Engineer: The target is methionine synthase from Clostridium, possibly a single domain of it: MMNWEAFEKALINYDKLEVNKILQHFLAEKNGIDFIDDYIVKSLTSIGEKWERGEVALSQIYMSSRLCEEIAISILDEKNFTIKNAKPIAIVTLEDYHTLGKKIVSAVVRSSGFDLIDYGSISGPEEIIKRVTEDRIKILMISVLMYPSALKIKKISEMLHEKDPSIKILVGGAPFLMDSTLWEEVGADKMGKSAADNIPIIEQWMKEDS

The starting design is a 78-residue minibinder: MTREEILEELKKLFEEIKEDIKDNKEENEKTMKKIEALDVDSPEYREALRKLVRKNRARIMTYYMSLLALLLELAEES

Modelled complex:
Amino acid sequence: MMNWEAFEKALINYDKLEVNKILQHFLAEKNGIDFIDDYIVKSLTSIGEKWERGEVALSQIYMSSRLCEEIAISILDEKNFTIKNAKPIAIVTLEDYHTLGKKIVSAVVRSSGFDLIDYGSISGPEEIIKRVTEDRIKILMISVLMYPSALKIKKISEMLHEKDPSIKILVGGAPFLMDSTLWEEVGADKMGKSAADNIPIIEQWMKEDS
Amino acid sequence: MTREEILEELKKLFEEIKEDIKDNKEENEKTMKKIEALDVDSPEYREALRKLVRKNRARIMTYYMSLLALLLELAEES
Repeated sequence: MMNWEAFEKALINYDKLEVNKILQHFLAEKNGIDFIDDYIVKSLTSIGEKWERGEVALSQIYMSSRLCEEIAISILDEKNFTIKNAKPIAIVTLEDYHTLGKKIVSAVVRSSGFDLIDYGSISGPEEIIKRVTEDRIKILMISVLMYPSALKIKKISEMLHEKDPSIKILVGGAPFLMDSTLWEEVGADKMGKSAADNIPIIEQWMKEDS
Repeated sequence: MTREEILEELKKLFEEIKEDIKDNKEENEKTMKKIEALDVDSPEYREALRKLVRKNRARIMTYYMSLLALLLELAEES
């Protein structure tokens, strides 16, 4: 049966042929954006929970996520959307070279009708603060992979909120998933648990007076 | 990324991890002194220990995830 549970099983086994078969079967009948929500997000959430219980290896999480990112990017590259931005959005990876997760988040956000400025990978908080200020960014999305990199967000949030309390900071990445209070400790306004989870947060912030 | 770029990033990552291990050791020592001042039977003692364990586990796991990500990039760069 081709359902999200079968997709998860194929991801865990790194069975690329079965993954693609399930994807193509879905796309023959349904919108690709729905695959991201109904299959990818559900599967990655479930795999993460299994890892916490010791049921899958860390390499299985990484390989599954990577394959899902490739699929999501391919789906989203085929979409054109009306731009809904009331406020400028930027996304950045802090200190970490690995940007693939940021790219899937960017693609998901764009597929929902929001444009963003992608700052790439920046090694220091000062450069991020400079660009955010110059570009008058109102929503800053920060992706990190390393825990010590996440800790440096505190300086960014303090300096940006001091300059403009209306700036919203949305954080994501492994440190925040593994330490549930960390996003508050570094002064972020919210964390995204998945690429798709960012969308309702952004929509809410677009509606707020600032 | 080229193979050479990946290897250079691995080298940088190892150095970052070594530095963070030192920083974390200092932070843990300060935290443990504060925990040792608490009543061992108190909820505050138990919560402080859980928080310490959670933070250290998260820190260490992100080292592994970062190394794994680059090692897998290297394996695919063939």

What is the site like?

Analyst: Every structure and effect here comes from computational prediction, not measurement. The binder's second helix lies across a largely hydrophobic surface that includes target Leu58, Tyr62, Leu145, Met146, Tyr147 and Met178, flanked by the charged Arg66, Asp179 and Glu185. Its first helix meets target Tyr97, Met146 and Pro148.

Engineer: Binder Leu68, in the second helix, rests against target Leu58. What does L68S do?

Analyst: Predicted affinity is about the same, so leucine stays. Serine only grazes Leu58, and binder Met65 loses its contact there, suggesting that this packing contributes little in the starting design.

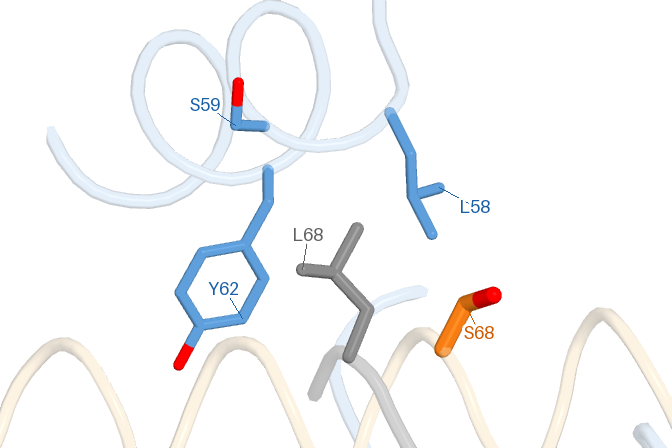
L68S is shown with the old side chain in gray, the new one in orange, and target Leu58, Ser59 and Tyr62 in blue. Dashes in these pictures mark polar contacts in a single prediction; some don't hold up in repeat predictions, and the text doesn't count them.

Engineer: And M1D? The binder's first residue sits in a loop, just brushing target Tyr97.

Analyst: That mutation is predicted to weaken binding and is dropped. The mutant cannot be placed reliably on the target, so contacts offer no explanation.

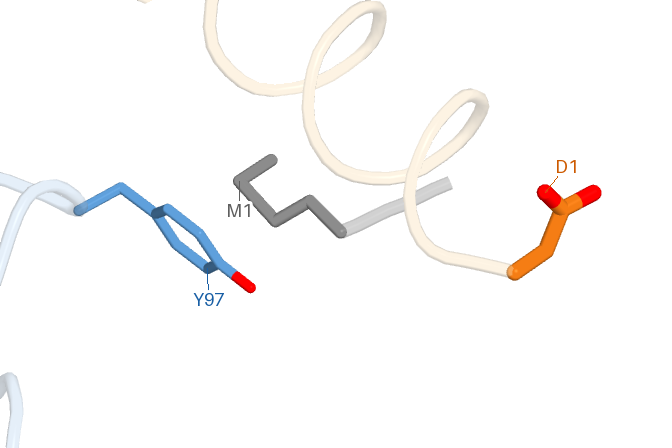
The M1D mutant is laid onto the earlier design's pose, beside target Tyr97.

Engineer: What about L72I, where the binder's second helix meets target Tyr62?

Analyst: Predicted binding hardly changes, and the working design keeps leucine. Isoleucine lightly touches target Leu58, while binder Met65 and Ser66 part from target Leu58 and Leu145, respectively. The interface seems to tolerate this rearrangement.

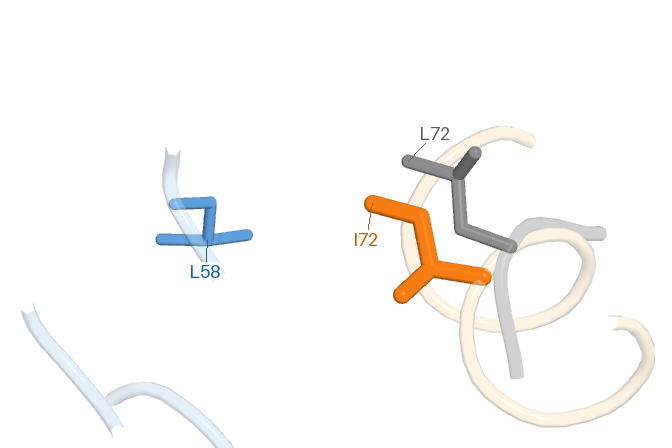
L72I is shown near target Leu58, with the old binder laid onto the new pose.

Engineer: Binder Arg59, on the same helix, lies against target Tyr147. How does R59M fare?

Analyst: Predicted affinity is lower, so arginine remains. Its flat, charged group may suit the aromatic ring, but the mutant's placement is too uncertain to confirm that.

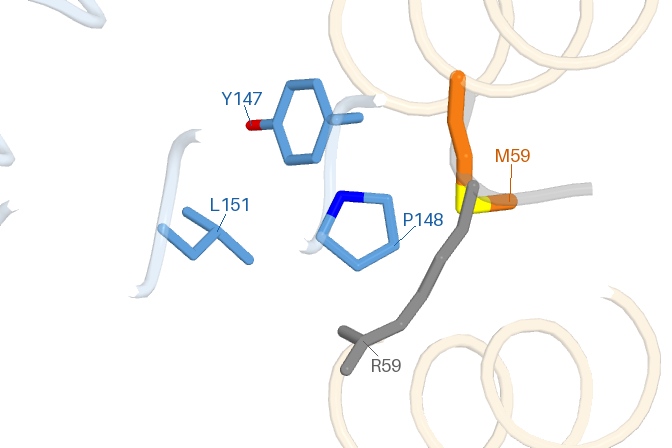
R59M is shown with target Tyr147, Pro148 and Leu151.

Engineer: A69I enlarges a second-helix residue that touches target His98. What happens?

Analyst: It is predicted to strengthen binding and joins the working design. Ile69 packs against target Leu145, probably reaching hydrophobic surface that alanine is too short to cover.

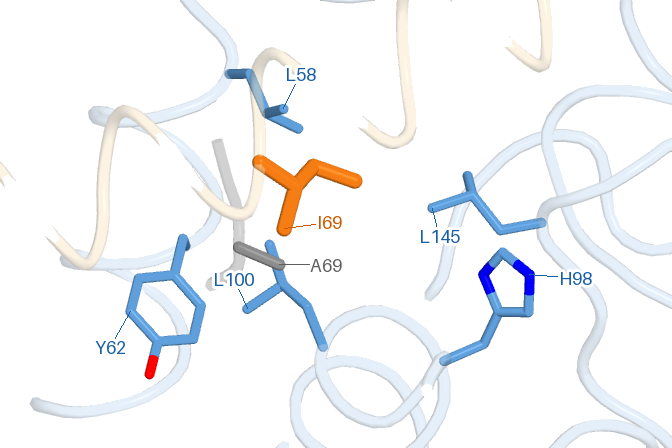
A69I appears among target Leu58, Tyr62, His98, Leu100 and Leu145.

Engineer: In the first helix, binder Glu16 sits close to target Glu95. What does E16M do?

Analyst: Predicted affinity is higher, and the mutation is carried forward. Met16 nestles against target Glu95, Met146 and Pro148. Elsewhere, binder Lys51 gains a salt bridge to target Glu185, and binder Met61 reaches target Trp51. The likely benefit is twofold: repulsion between two negative charges disappears, and a flexible nonpolar side chain adds packing.

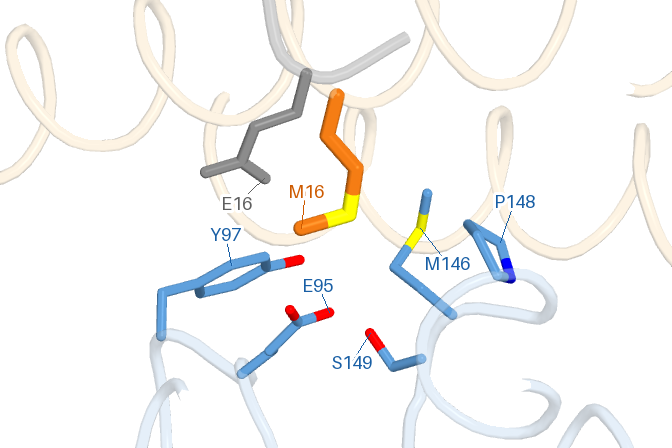
E16M is shown with target Glu95, Tyr97, Met146, Pro148 and Ser149.

Engineer: Suppose M61F and L72I come together in the second helix. Binder Met61 now touches target Trp51, Leu58 and Met178, and binder Leu72 touches target Tyr62 and Met63.

Analyst: The pair is predicted to improve binding, and both are kept. Each position retains its partners, and Phe61 adds target Ala174. Binder Met65 gives up Ala174, and the salt bridge from binder Lys51 disappears. An aromatic ring may fill this hydrophobic patch better, but neither mutation appears alone on this background, so the credit stays with the pair.

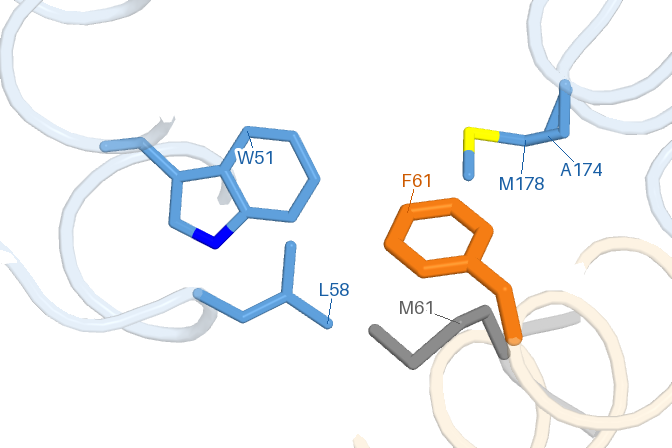
M61F is shown among target Trp51, Leu58, Ala174 and Met178.

Engineer: Nearby, binder Ala58 sits against target Tyr147 and Met178. What about A58V?

Analyst: Predicted affinity is far lower, so alanine stays. Valine keeps both partners and adds target Pro175, but binder Arg54 loses its hydrogen bond to target Thr181, and binder Thr62 and Ser66 lose target Ala174 and Leu145, respectively. The branched side chain probably wedges apart surfaces that already fit closely.

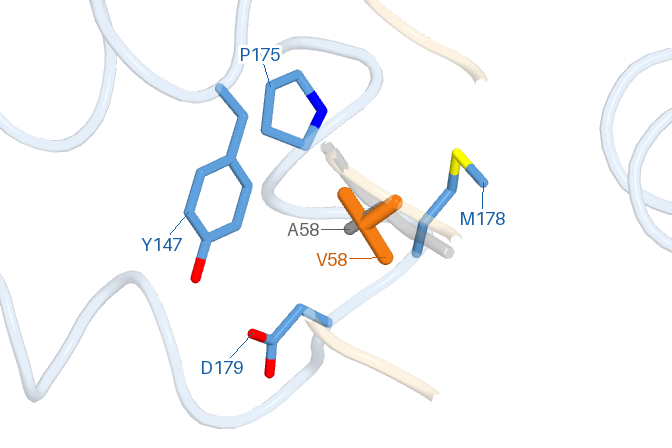
A58V is shown with target Tyr147, Pro175, Met178 and Asp179.

Engineer: E29K reverses a charge on the binder's first helix, where glutamate has no lasting target contact. Does it matter?

Analyst: Predicted binding is essentially unchanged, and the mutation is left out. Lysine finds no consistent partner either, presumably because the position is too far from the target.

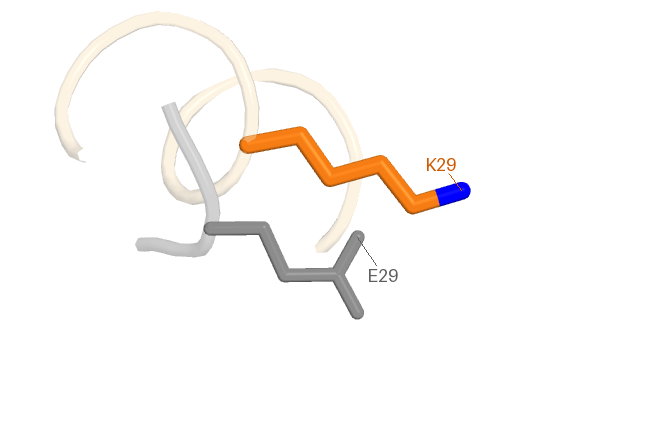
E29K is shown with no target residue close enough to draw.

Engineer: On that helix, binder Asp20 contacts target Pro148. How does D20W fare?

Analyst: It is predicted to impair binding severely and is discarded. The mutant has no dependable pose, so crowding by the large ring is only a possible explanation.

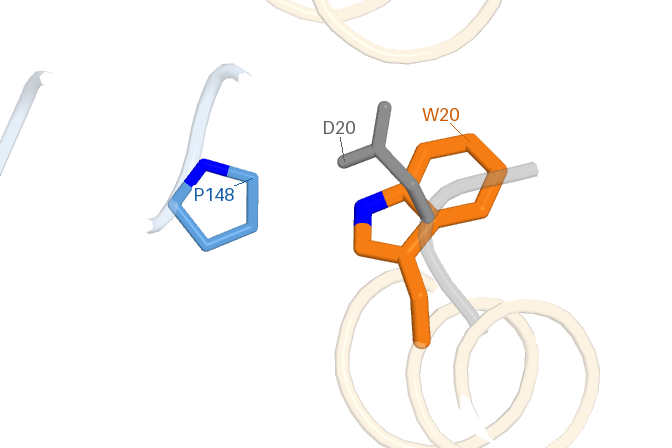
D20W is shown beside target Pro148.

Engineer: Binder Arg54, in the second helix, lies against target Asp179, forms a salt bridge with it and hydrogen-bonds to target Thr181. What does R54L do?

Analyst: Predicted affinity holds about level, and the working design keeps arginine. Leucine makes no persistent target contact. The lost polar interactions may be worth little because water competes for the same groups.

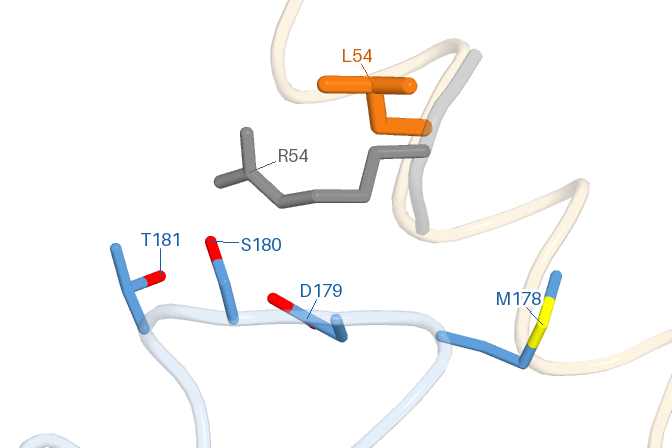
R54L is shown with target Met178, Asp179, Ser180 and Thr181.

Engineer: Binder Ile69 now touches target Tyr62, His98 and Leu145. What about I69W?

Analyst: This mutation is predicted to weaken binding, so isoleucine remains. Tryptophan keeps Tyr62 and His98 but trades Leu145 for target Tyr97, while binder Met65 loses target Leu58. Taken with alanine, this suggests that a medium-sized hydrophobic residue reaching Leu145 fits best.

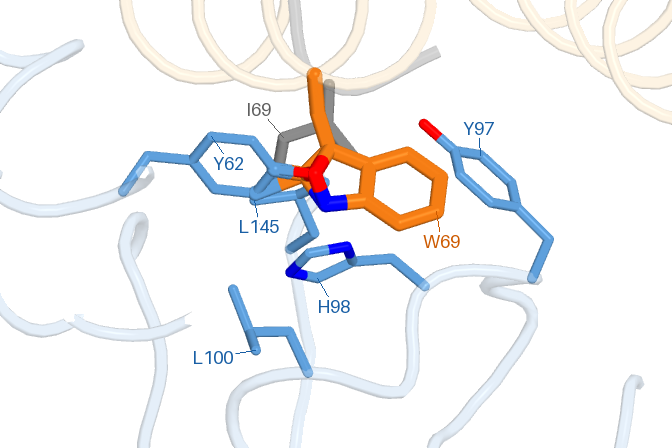
I69W appears among target Tyr62, Tyr97, His98, Leu100 and Leu145.

Engineer: And R54V with E73Q? Binder Arg54 engages target Asp179 and Thr181, while binder Glu73, farther along the helix, now hydrogen-bonds to target His98.

Analyst: Together they leave predicted binding much as it is, and neither is adopted. Val54 touches Asp179 without the polar bonds, and Gln73 only skims target Tyr62. Neither original side chain appears essential.

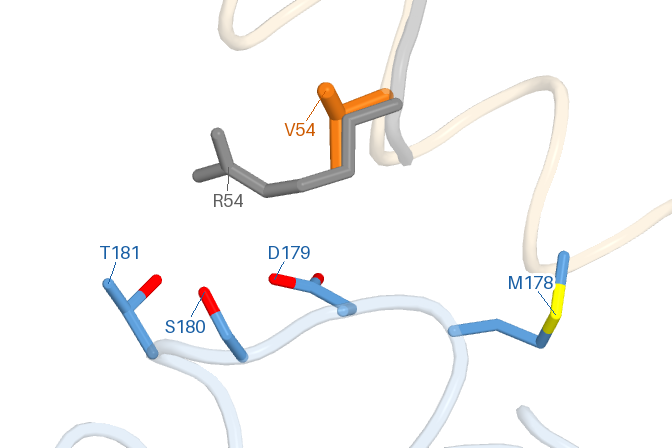
R54V is shown with target Met178, Asp179, Ser180 and Thr181.

Engineer: In the second helix, binder Ser66 has a backbone hydrogen bond with target Tyr97 and rests on target Leu145 and Met146. What does S66F do?

Analyst: Predicted affinity is lower, and serine stays. Phenylalanine retains Leu145 and Met146 and adds target Asp96, but the hydrogen bond is gone. Its bulk may keep the target loop from approaching closely.

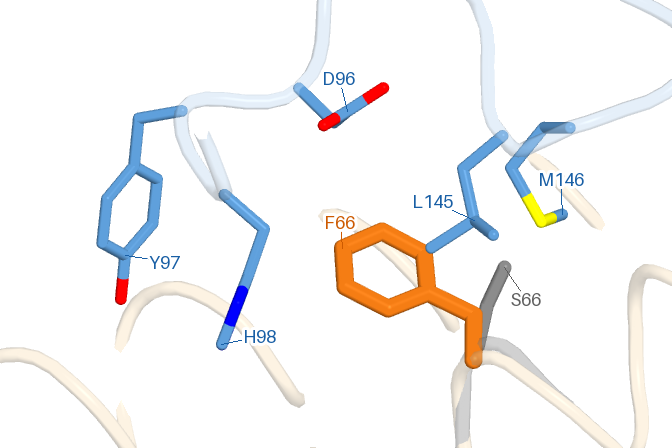
S66F is shown with target Asp96, Tyr97, His98, Leu145 and Met146.

Engineer: Binder Tyr64, on the same helix, leans on target Leu58. How does Y64E fare?

Analyst: It is predicted to strengthen binding and enters the working design. Glutamate scarcely reaches Leu58, so the contacts do not explain the gain.

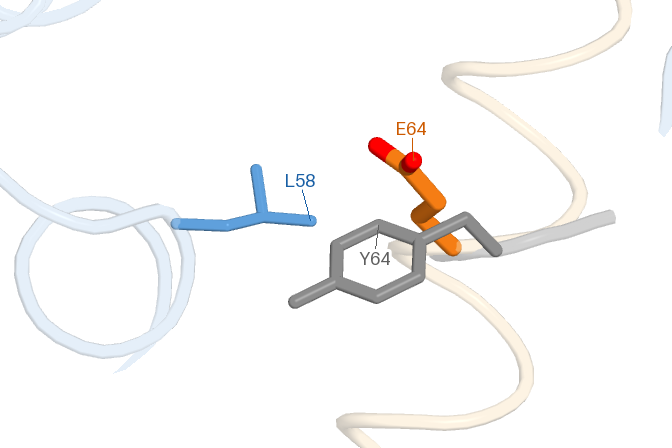
Y64E is shown beside target Leu58.

Engineer: Which design is best overall?

Analyst: The one carrying E16M, M61F, Y64E, A69I and L72I. Its interface is confidently modelled, and its predicted affinity is far higher than the starting design's: MTREEILEELKKLFEMIKEDIKDNKEENEKTMKKIEALDVDSPEYREALRKLVRKNRARIFTYEMSLLILLIELAEES

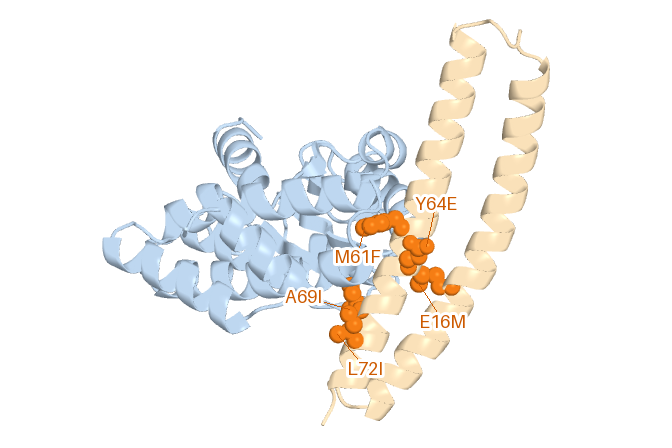
The final complex shows the target in pale blue and the binder in pale orange, with side chains that differ from the start as orange spheres.

Engineer: What does this target want from a binder?

Analyst: The predictions favor hydrophobic side chains sized to each patch. On the binder, that means isoleucine at 69 against target Leu145, and an uncharged methionine at 16 beside target Glu95 and Met146. Binder Phe61 and Ile72 are favored as a pair, the first against target Trp51 and Met178, the second against target Tyr62 and Met63.

They also favor keeping binder Ala58 and Ser66 small, retaining Met1, Asp20 and Arg59, and placing glutamate at 64. Binder Thr62 hydrogen-bonds to the backbone of target Tyr147, and binder Lys55 and Glu76 form flanking salt bridges, though no mutant tests these. Binder positions 29, 54, 68 and 73 tolerate the substitutions tried.

The predictions argue against a negative charge facing target Glu95, extra bulk at binder position 58, and large aromatic rings at 20, 66 or 69. Where the fit is already close, one added contact can cost several others.